# A minibinder interface with a cupin type-2 protein

The target was a cupin type-2 domain-containing protein from Bacillota.

Target sequence: MEKINIADILEFTAEKSARKAIFKAGSLDTGLLLYAPGQTTPDHKHSDIDEVFYVISGKGTISINKEEISVKEKDIIFSPAGETHGFHNTSSDNWVVLQIKIDISSKE

Starting binder sequence: SLLSPEELYEKLKDYMYDLIPGLNLRVVARIYELIERGEIDGNYARIARELGISLQALYHLEYFIRDIMEEAESRERRRRARRRR

Co-folded model of the target and the binder:
């Protein structure tokens, strides 16, 4: 069993958005996505990774297959493998998103 | 490293929905080398100028290249674990 408090790993910089890793075990990769106002992650996809996003605090815009959705604290979003997604903190506050990635490749 | 620069470049093209203008194998290979040597932090402005790309483009490429590298490493660890059973 491993436990952390996200308050111990929060970090925002003026230069760029950040990802802070939390847990990596087998096919599981858990991290925080950290966006100061205006910061982004451009649209991209993973062919063999399912992702869940949980909005811990703040609000922003997620692009899912080029369709923009507004999300806020406590929203949970599932993005299956092959789906394009991107992030944009459209607010004036810091935005913190829990990211859970599951590698579903079976070829290994 | 688990990926050749050519393999990384091909994966990056599939990964990104909108390709960054001026992206080519030489740019990707250079960023990959700098990441592997631990020479990218604190040098972003110089590296972006050297490569002829914006700072923002360099930040995004670094993020994506590291993500692809981590995917490859994770899969290799799982492959080795399965073979040892």
């Amino acid at each position: 069993m491993e436990k952390i408090n996200i308050a111990d790993i929060l970090e925002f910089t003026a230069e760029k958005s950040a990802r802070k890793a939390i847990f990596k075990a087998g096919s599981l990769d858990t991290g925080l996505l950290l966006y100061a106002p205006g910061q982004t992650t451009p649209d991209h996809k993973h062919s063999d990774i399912d992702e869940v996003f949980y909005v811990i605090s703040g609000k922003g815009t997620i692009s899912i297959n080029k369709e923009e959705i507004s999300v806020k604290e406590k929203d949970i979003i599932f993005s299956p493998a092959g789906e394009t997604h991107g992030f944009h903190n459209t607010s004036s506050d810091n935005w913190v998103v829990l990211q859970i990635k599951i590698d579903i490749s079976s070829k290994e | 490293s688990l990926l050749s620069p050519e393999e990384l470049y091909e994966k990056l093209k599939d990964y990104m929905y909108d390709l960054i203008p001026g992206l080519n194998l030489r740019v990707v290979a250079r960023i990959y080398e700098l990441i592997e040597r631990g020479e990218i932090d604190g040098n972003y402005a110089r590296i972006a100028r050297e490569l002829g790309i914006s700072l923002q483009a360099l930040y995004h490429l670094e993020y994506f290249i590291r993500d692809i590298m981590e995917e490859a490493e994770s899969r290799e660890r799982r492959r080795r674990a399965r073979r040892r059973r």

All structures and changes in binding were predicted by computer, not measured in the laboratory.

## Helix 1, its adjoining loop and helix 4

The first mutant carried p.Leu12Val/p.Tyr15Glu in binder helix 1. Leu12 had no steady target contact, while Tyr15 lay against target His44 and His46 and shared a backbone hydrogen bond with target Lys45. The predicted effect was weaker binding, so the starting design remained the template, the best design so far. Glu15 kept the backbone bond but not the histidine contacts. Binder Tyr17 also lost its backbone bond to target Asp43, and binder Tyr63 its contact with target Arg19. Removing the ring may have mattered, although either mutation could have contributed.

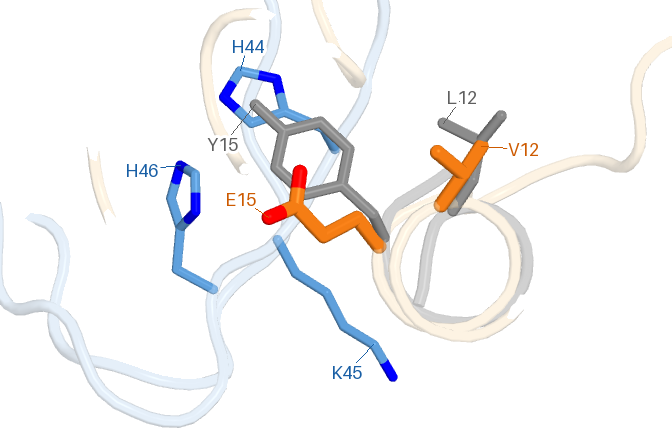
The p.Leu12Val/p.Tyr15Glu sites with target His44, Lys45 and His46, showing old side chains in gray, new ones in orange and target residues in blue. Dashes in these pictures mark polar contacts in a single prediction; the text goes by what most predictions agree on, which may be fewer bonds.

The mutation p.Ser74Asn replaced a helix 4 serine that only grazed target Gly26. With it, predicted affinity rose, and the mutant became the template. Asn74 formed a hydrogen bond to target Asp29, probably because its longer amide side chain could reach the carboxylate. Binder Glu70 also gained a salt bridge to target Arg19, and binder Arg78 a hydrogen bond to target Ser27.

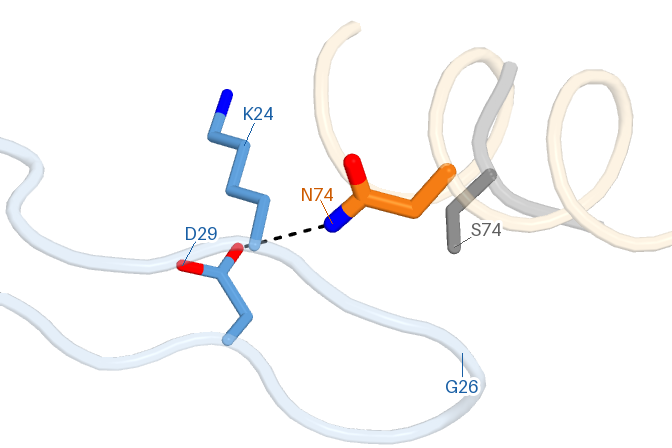
The p.Ser74Asn site with target Lys24, Gly26 and Asp29.

Next, p.Tyr15Glu alone removed the ring that rested on target His44 and His46. The computed consequence was weakened binding, and the template was retained. Glu15 held only the backbone bond to target Lys45, while binder Arg78 traded its bond to target Ser27 for contact with target Asp103. In this background, a flexible carboxylate apparently could not replace aromatic packing against the histidines.

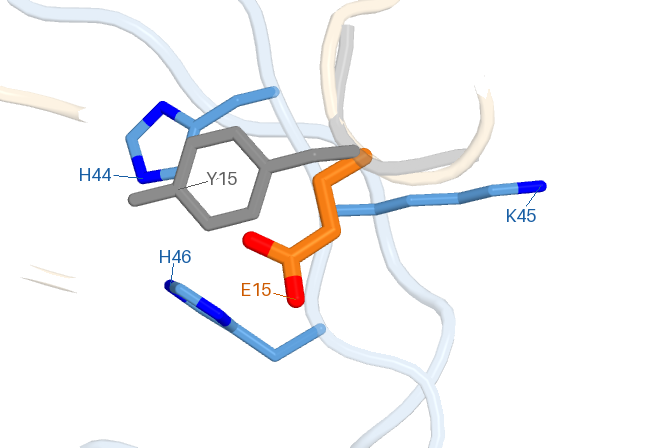
The p.Tyr15Glu site with target His44, Lys45 and His46.

The pair p.His60Tyr/p.Asp67Thr altered helix 4, where His60 hydrogen-bonded to target Thr40 and touched target Pro42, and Asp67 formed a salt bridge with target Lys101. If both mutations were made, binding would be expected to be severely compromised, and neither was kept. The mutant could not be placed reliably on the target, so its contacts were unknown. Added bulk at position 60 and lost charge at position 67 were both plausible causes.

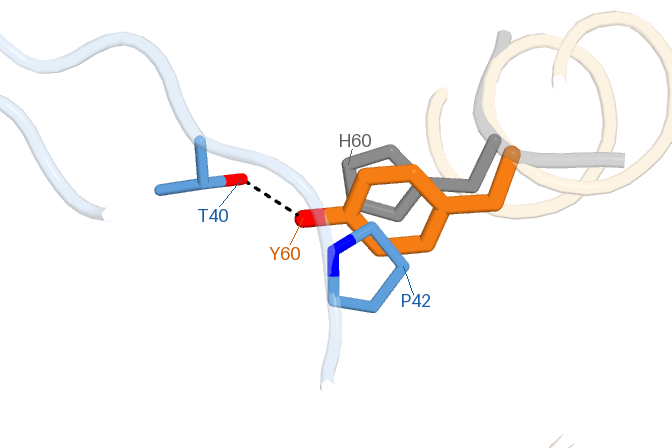
The p.His60Tyr site with target Thr40 and Pro42.

In p.Phe64Leu/p.Arg77Gln, the original Phe64 lay against target Thr41, Pro42 and His44, whereas Arg77 only brushed target Lys24. The mutant was a predicted regression from the template and was set aside. Leu64 no longer reached Thr41, and Gln77 had no lasting contact. New hydrogen bonds joined binder Gln56 to target Thr40 and binder Asp67 to target His46, but binder Tyr15, Tyr17 and Tyr63 each lost an interaction. Branched leucine may have fitted this surface poorly, though its effect was not isolated.

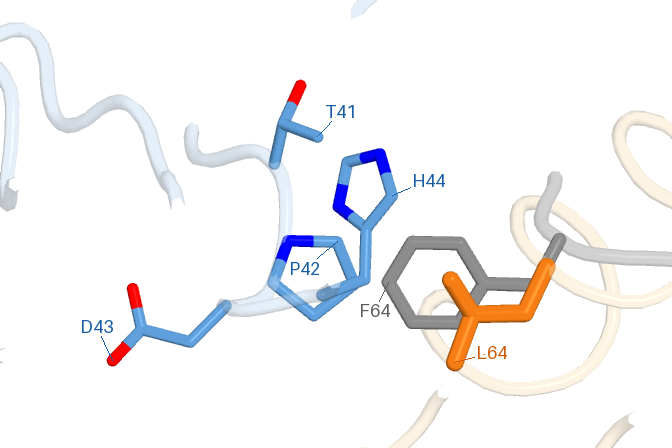
The p.Phe64Leu site with target Thr41, Pro42, Asp43 and His44.

The mutant p.Tyr15Glu/p.Ile20Pro changed the tyrosine lying on target His44 and His46 together with a loop isoleucine that had no steady target contact. The predicted effect was stronger binding, and both mutations entered the template. Glu15 kept the backbone bond to target Lys45, and Pro20 made no steady contact. Binder His60 lost its bond to target Thr40, binder Tyr63 left target Arg19, and binder Glu71 approached the like charge of target Asp103, none of which explained the gain. Because p.Tyr15Glu alone had been unfavorable on the same template, the difference pointed to Pro20, which may have stiffened the loop in a useful shape.

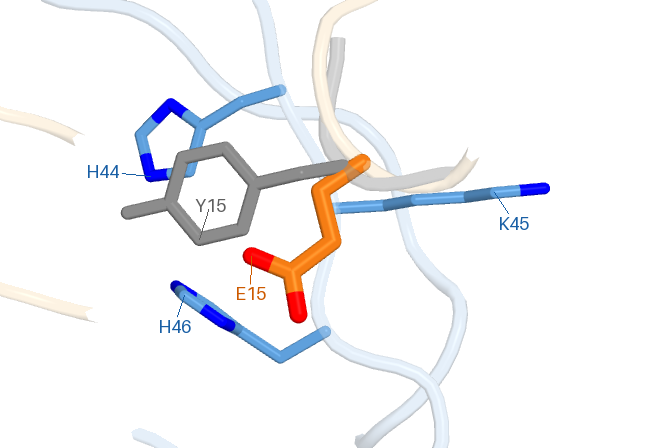
The p.Tyr15Glu site in the double mutant, with target His44, Lys45 and His46.

The pair p.Gln56Arg/p.Asp67Glu replaced a glutamine that skimmed target Thr40 and the aspartate paired with target Lys101. With these mutations, modelled affinity fell, and the template stood. Arg56 hydrogen-bonded to Thr40 and Glu67 kept the salt bridge, so the contacts offered no clear reason for the decline.

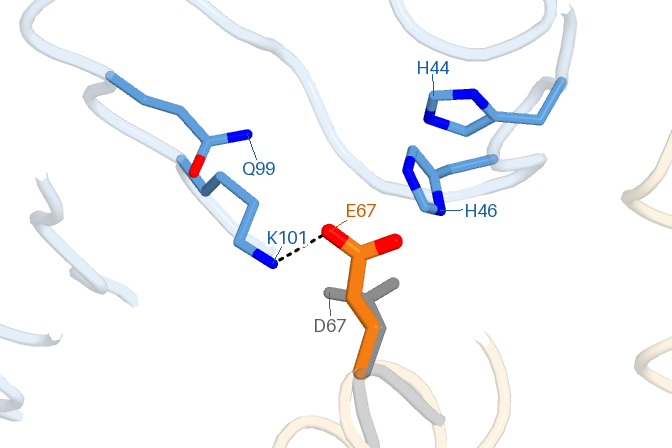
The p.Asp67Glu site with target His44, His46, Gln99 and Lys101.

The single mutation p.Leu12Val shortened a helix 1 residue with no steady target contact. The predicted consequence was greatly weakened binding, and Leu12 was retained. Val12 made no steady contact either, which suggested an indirect cause. Valine is smaller, β-branched and less suited to helices than leucine, and may have disturbed the binder's own packing.

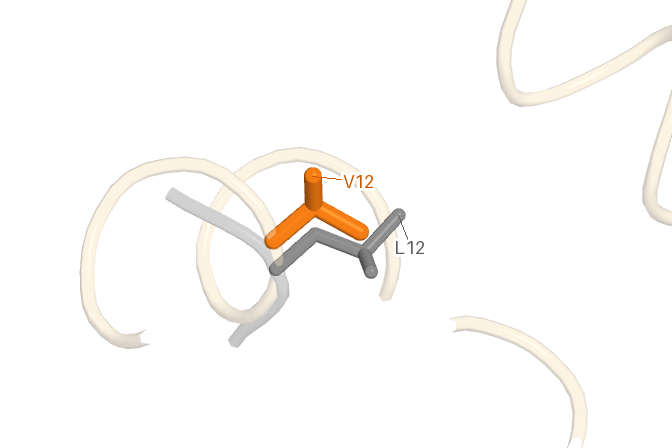
The p.Leu12Val site, with no target residue near enough to be drawn.

## The acidic residues of helix 4

The mutation p.Glu71Val removed a glutamate that rested on target Ile49 near the like charge of target Asp103. If it were made, binding would be expected to stay about the same, and the template was not changed. Val71 still touched Ile49, while binder Glu70 lost its salt bridge to target Arg19. Any relief of repulsion may have been offset by that loss, or the charge at position 71 may have mattered little.

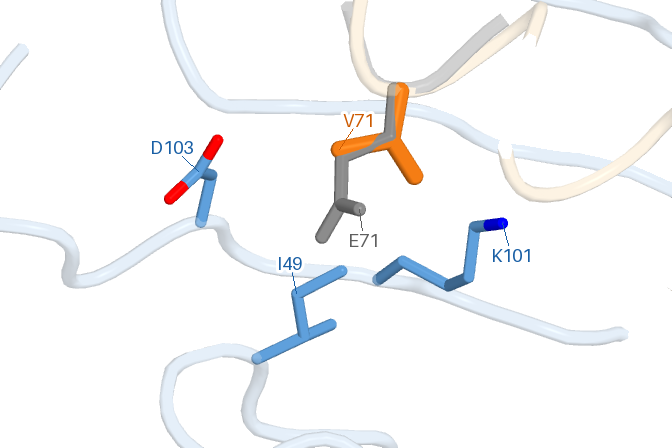
The p.Glu71Val site with target Ile49, Lys101 and Asp103.

The mutation p.Glu62Arg reversed the charge of a residue salt-bridged to target Lys16. It was a large predicted regression from the template and was discarded. Arg62 placed a positive charge beside the lysine. Farther along the helix, binder Glu70 lost its bridge to target Arg19, and binder Asn74 its bond to target Asp29. Turning attraction into repulsion probably unsettled the helix beyond the mutated site.

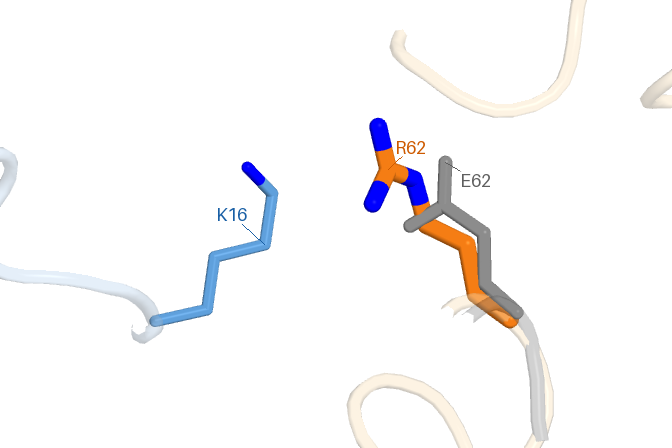
The p.Glu62Arg site with target Lys16.

In p.Met16Ile/p.Glu71Asp, the loop residue Met16 had lightly touched target Asp43 and His44, and Glu71 had lain on target Ile49 near target Asp103. The computed effect was weaker binding, so neither mutation was adopted. Ile16 made the same faint contacts. Asp71 stayed on Ile49 and gained a salt bridge to target Lys101, but came close to target Asp29. Either that repulsion or β-branching in the loop could have outweighed the new bridge.

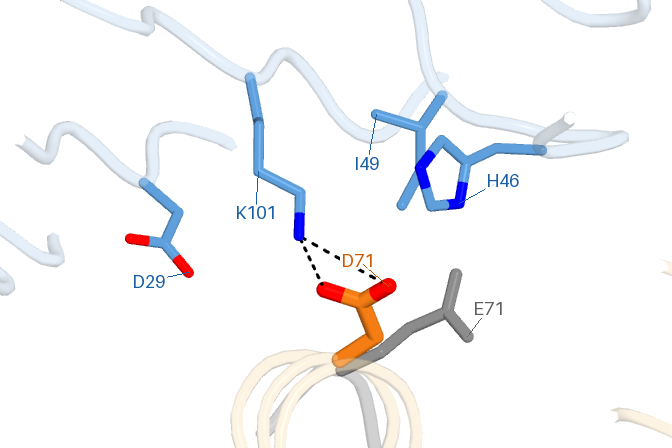
The p.Glu71Asp site with target Asp29, His46, Ile49 and Lys101.

## The nonpolar middle of helix 4 and its flanks

The mutant p.Tyr63Phe/p.Phe64Met changed adjacent aromatic residues, of which Tyr63 touched target Thr41 and Phe64 touched target Thr41, Pro42 and His44. With this pair, computed affinity rose, and the mutant became the template. Phe63 now spanned Thr41, Pro42 and His44, while Met64 lay against Pro42 and His44. Binder Met16 gained contact with target Pro42 and binder Tyr44 with target Glu15, although binder Asp18 neared the like charge of target Asp43. A ring without its hydroxyl and a flexible neighbor may together have fitted the surface more closely, but neither could be credited alone.

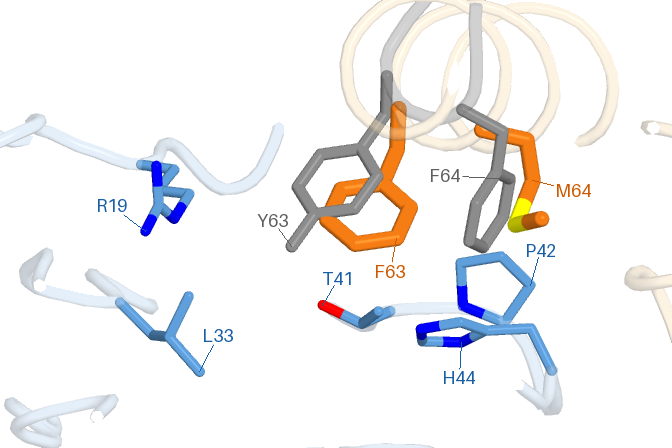
The p.Tyr63Phe/p.Phe64Met sites with target Arg19, Leu33, Thr41, Pro42 and His44.

The pair p.Asp14Ile/p.Arg78His altered a helix 1 aspartate that grazed target Lys45 and a helix 4 arginine that lay along target Gly26, Ser27 and Asp103, forming a salt bridge with the last. The predicted consequence was weakened binding, and the template was kept. Ile14 remained marginal, His78 touched only Gly26, and binder Met16 lost contact with target Pro42. The shorter, mostly neutral histidine was the likelier cause, though Ile14 could not be excluded.

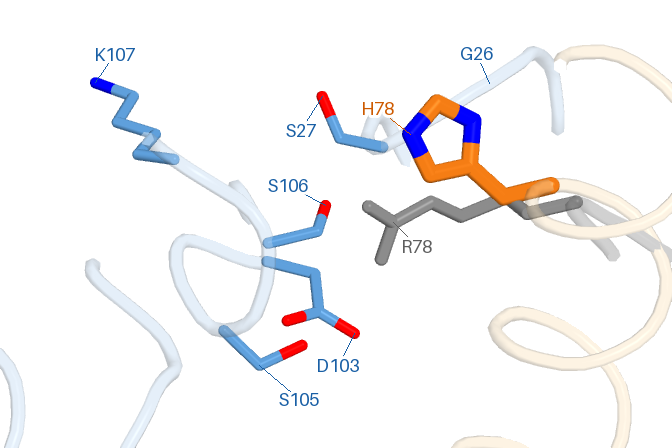
The p.Arg78His site with nearby target residues including Gly26, Ser27 and Asp103.

The mutation p.Glu62Asp shortened the side chain that lay against target Lys16 and paired with its charge. If it were made, binding would be expected to remain essentially untouched, and Glu62 stayed in the template. Asp62 kept both interactions. The backbone of binder Gly42 gained a hydrogen bond to target Glu15, while binder Met16 left target Pro42. Taken with the arginine mutant, this suggested that charge mattered more than length at position 62.

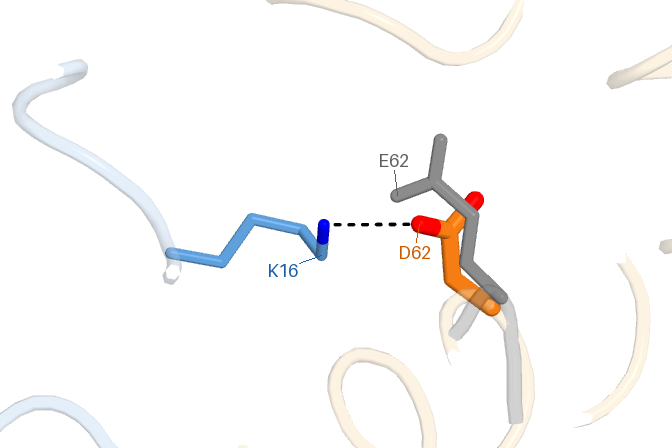
The p.Glu62Asp site with target Lys16.

The mutation p.Gln56Glu added a charge to a residue that scarcely reached target Thr40. The prediction showed no appreciable change from the template, which was retained. Glu56 was equally peripheral, and binder Met16 again lost contact with target Pro42. A side chain of similar size probably made little difference at so slight a contact.

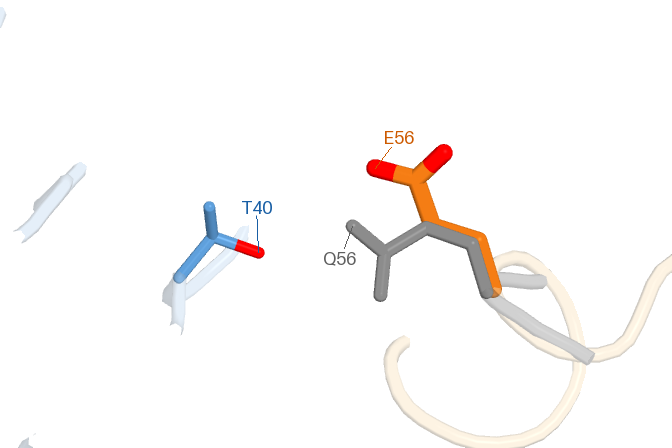
The p.Gln56Glu site with target Thr40.

## The loop after helix 1 and the polar contacts of helix 4

In p.Met16Phe/p.Glu70Tyr, Met16 had rested on target Pro42, and Glu70 had bridged to target Arg19 while lying near target Asp29. The predicted effect was much weaker binding, and the pair was dropped. Phe16 lay on target His44 instead, and Tyr70 exchanged the salt bridge for a hydrogen bond to Asp29 and contact with target Lys101. Binder Glu15 lost its backbone bond to target Lys45, and binder Tyr17 lost both its backbone bond and its packing with target Asp43. The rigid ring at position 16 may have displaced the loop, although the missing bridge could also have contributed.

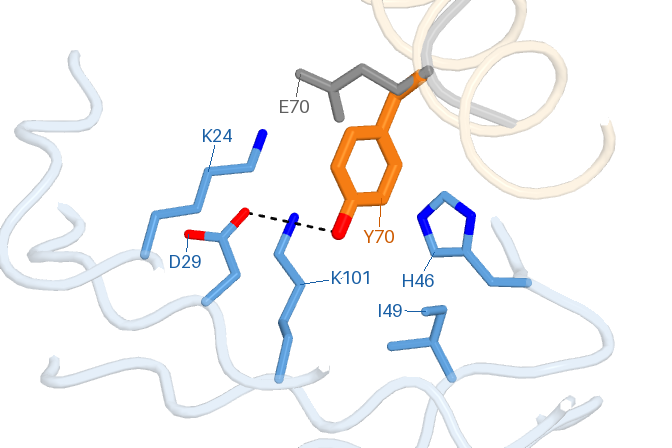
The p.Glu70Tyr site, with the old binder laid onto the new pose, beside target Lys24, Asp29, His46, Ile49 and Lys101.

The pair p.Asp67His/p.Glu71Arg replaced an aspartate that hydrogen-bonded to target His46 and bridged to target Lys101, along with the glutamate on target Ile49. With both mutations, predicted affinity fell sharply, and the template stood. His67 bonded to and lay against His46 but formed no salt bridge, Arg71 stayed on Ile49, and binder Met16 left target Pro42. Removing two acids and adding a positive charge probably suited the surroundings of Lys101 poorly, though the share of each mutation was unknown.

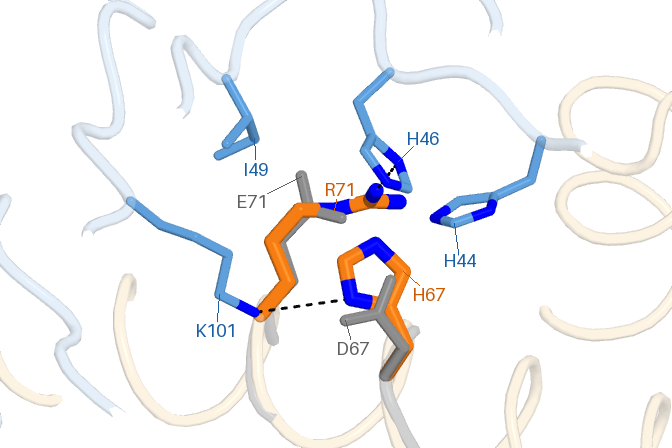
The p.Asp67His/p.Glu71Arg sites with target His44, His46, Ile49 and Lys101.

The mutation p.His60Val replaced a histidine that, in this template, hydrogen-bonded to target Thr40 and touched target Pro42. The computed consequence was weakened binding, and His60 was retained. Val60 still touched Pro42, although binder Met16 no longer did. Valine's side chain cannot form hydrogen bonds, so the lost bond to Thr40, perhaps together with the smaller size, was a plausible explanation.

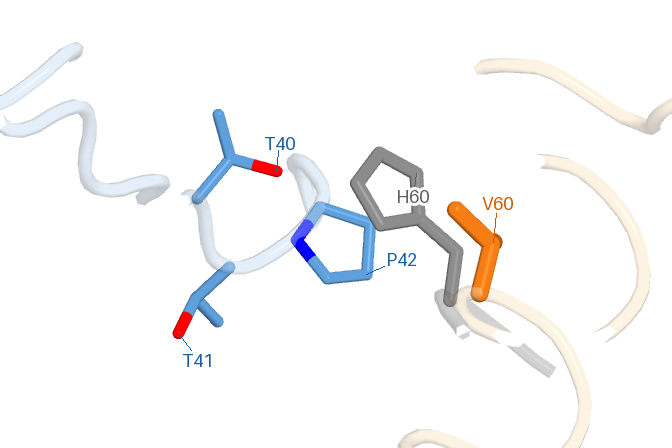
The p.His60Val site with target Thr40, Thr41 and Pro42.

## The whole interface

The best design overall carried p.Tyr15Glu/p.Ile20Pro/p.Tyr63Phe/p.Phe64Met/p.Ser74Asn. It was predicted to bind far better than the starting design, and its interface was modelled with confidence.

Final binder sequence: SLLSPEELYEKLKDEMYDLPPGLNLRVVARIYELIERGEIDGNYARIARELGISLQALYHLEFMIRDIMEEAENRERRRRARRRR

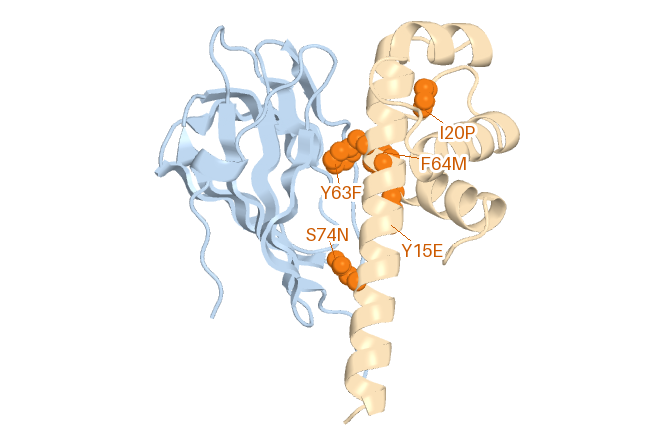
The whole final complex, with the target in pale blue, the binder in pale orange and side chains that differ from the start as orange spheres.

The predictions favored an interface carried mainly by binder helix 4. At its center, nonpolar Phe63 and Met64 together covered target Thr41, Pro42 and His44, beside a hydrogen-bonding histidine at binder position 60. Around this patch they favored complementary polar groups: an acid of either length at position 62 for target Lys16, and asparagine at 74 for target Asp29. Mutants with paired changes gave less direct support for aspartate at 67, glutamate at 70 and arginine at 78, facing target Lys101, Arg19 and Asp103, respectively.

Outside that helix, the favored design held target Lys45 and Asp43 through the backbones of binder residues 15 and 17, with leucine at 12 and proline at 20 apparently helping indirectly. Binder position 56 tolerated glutamate, and position 71 tolerated valine. The predictions argued against a positive charge facing target Lys16, valine at binder position 12 or 60, and glutamate at 15 without Pro20. More tentatively, they also disfavored stripping the acids near target Lys101 and introducing aromatic rings at binder positions 16 and 70 together.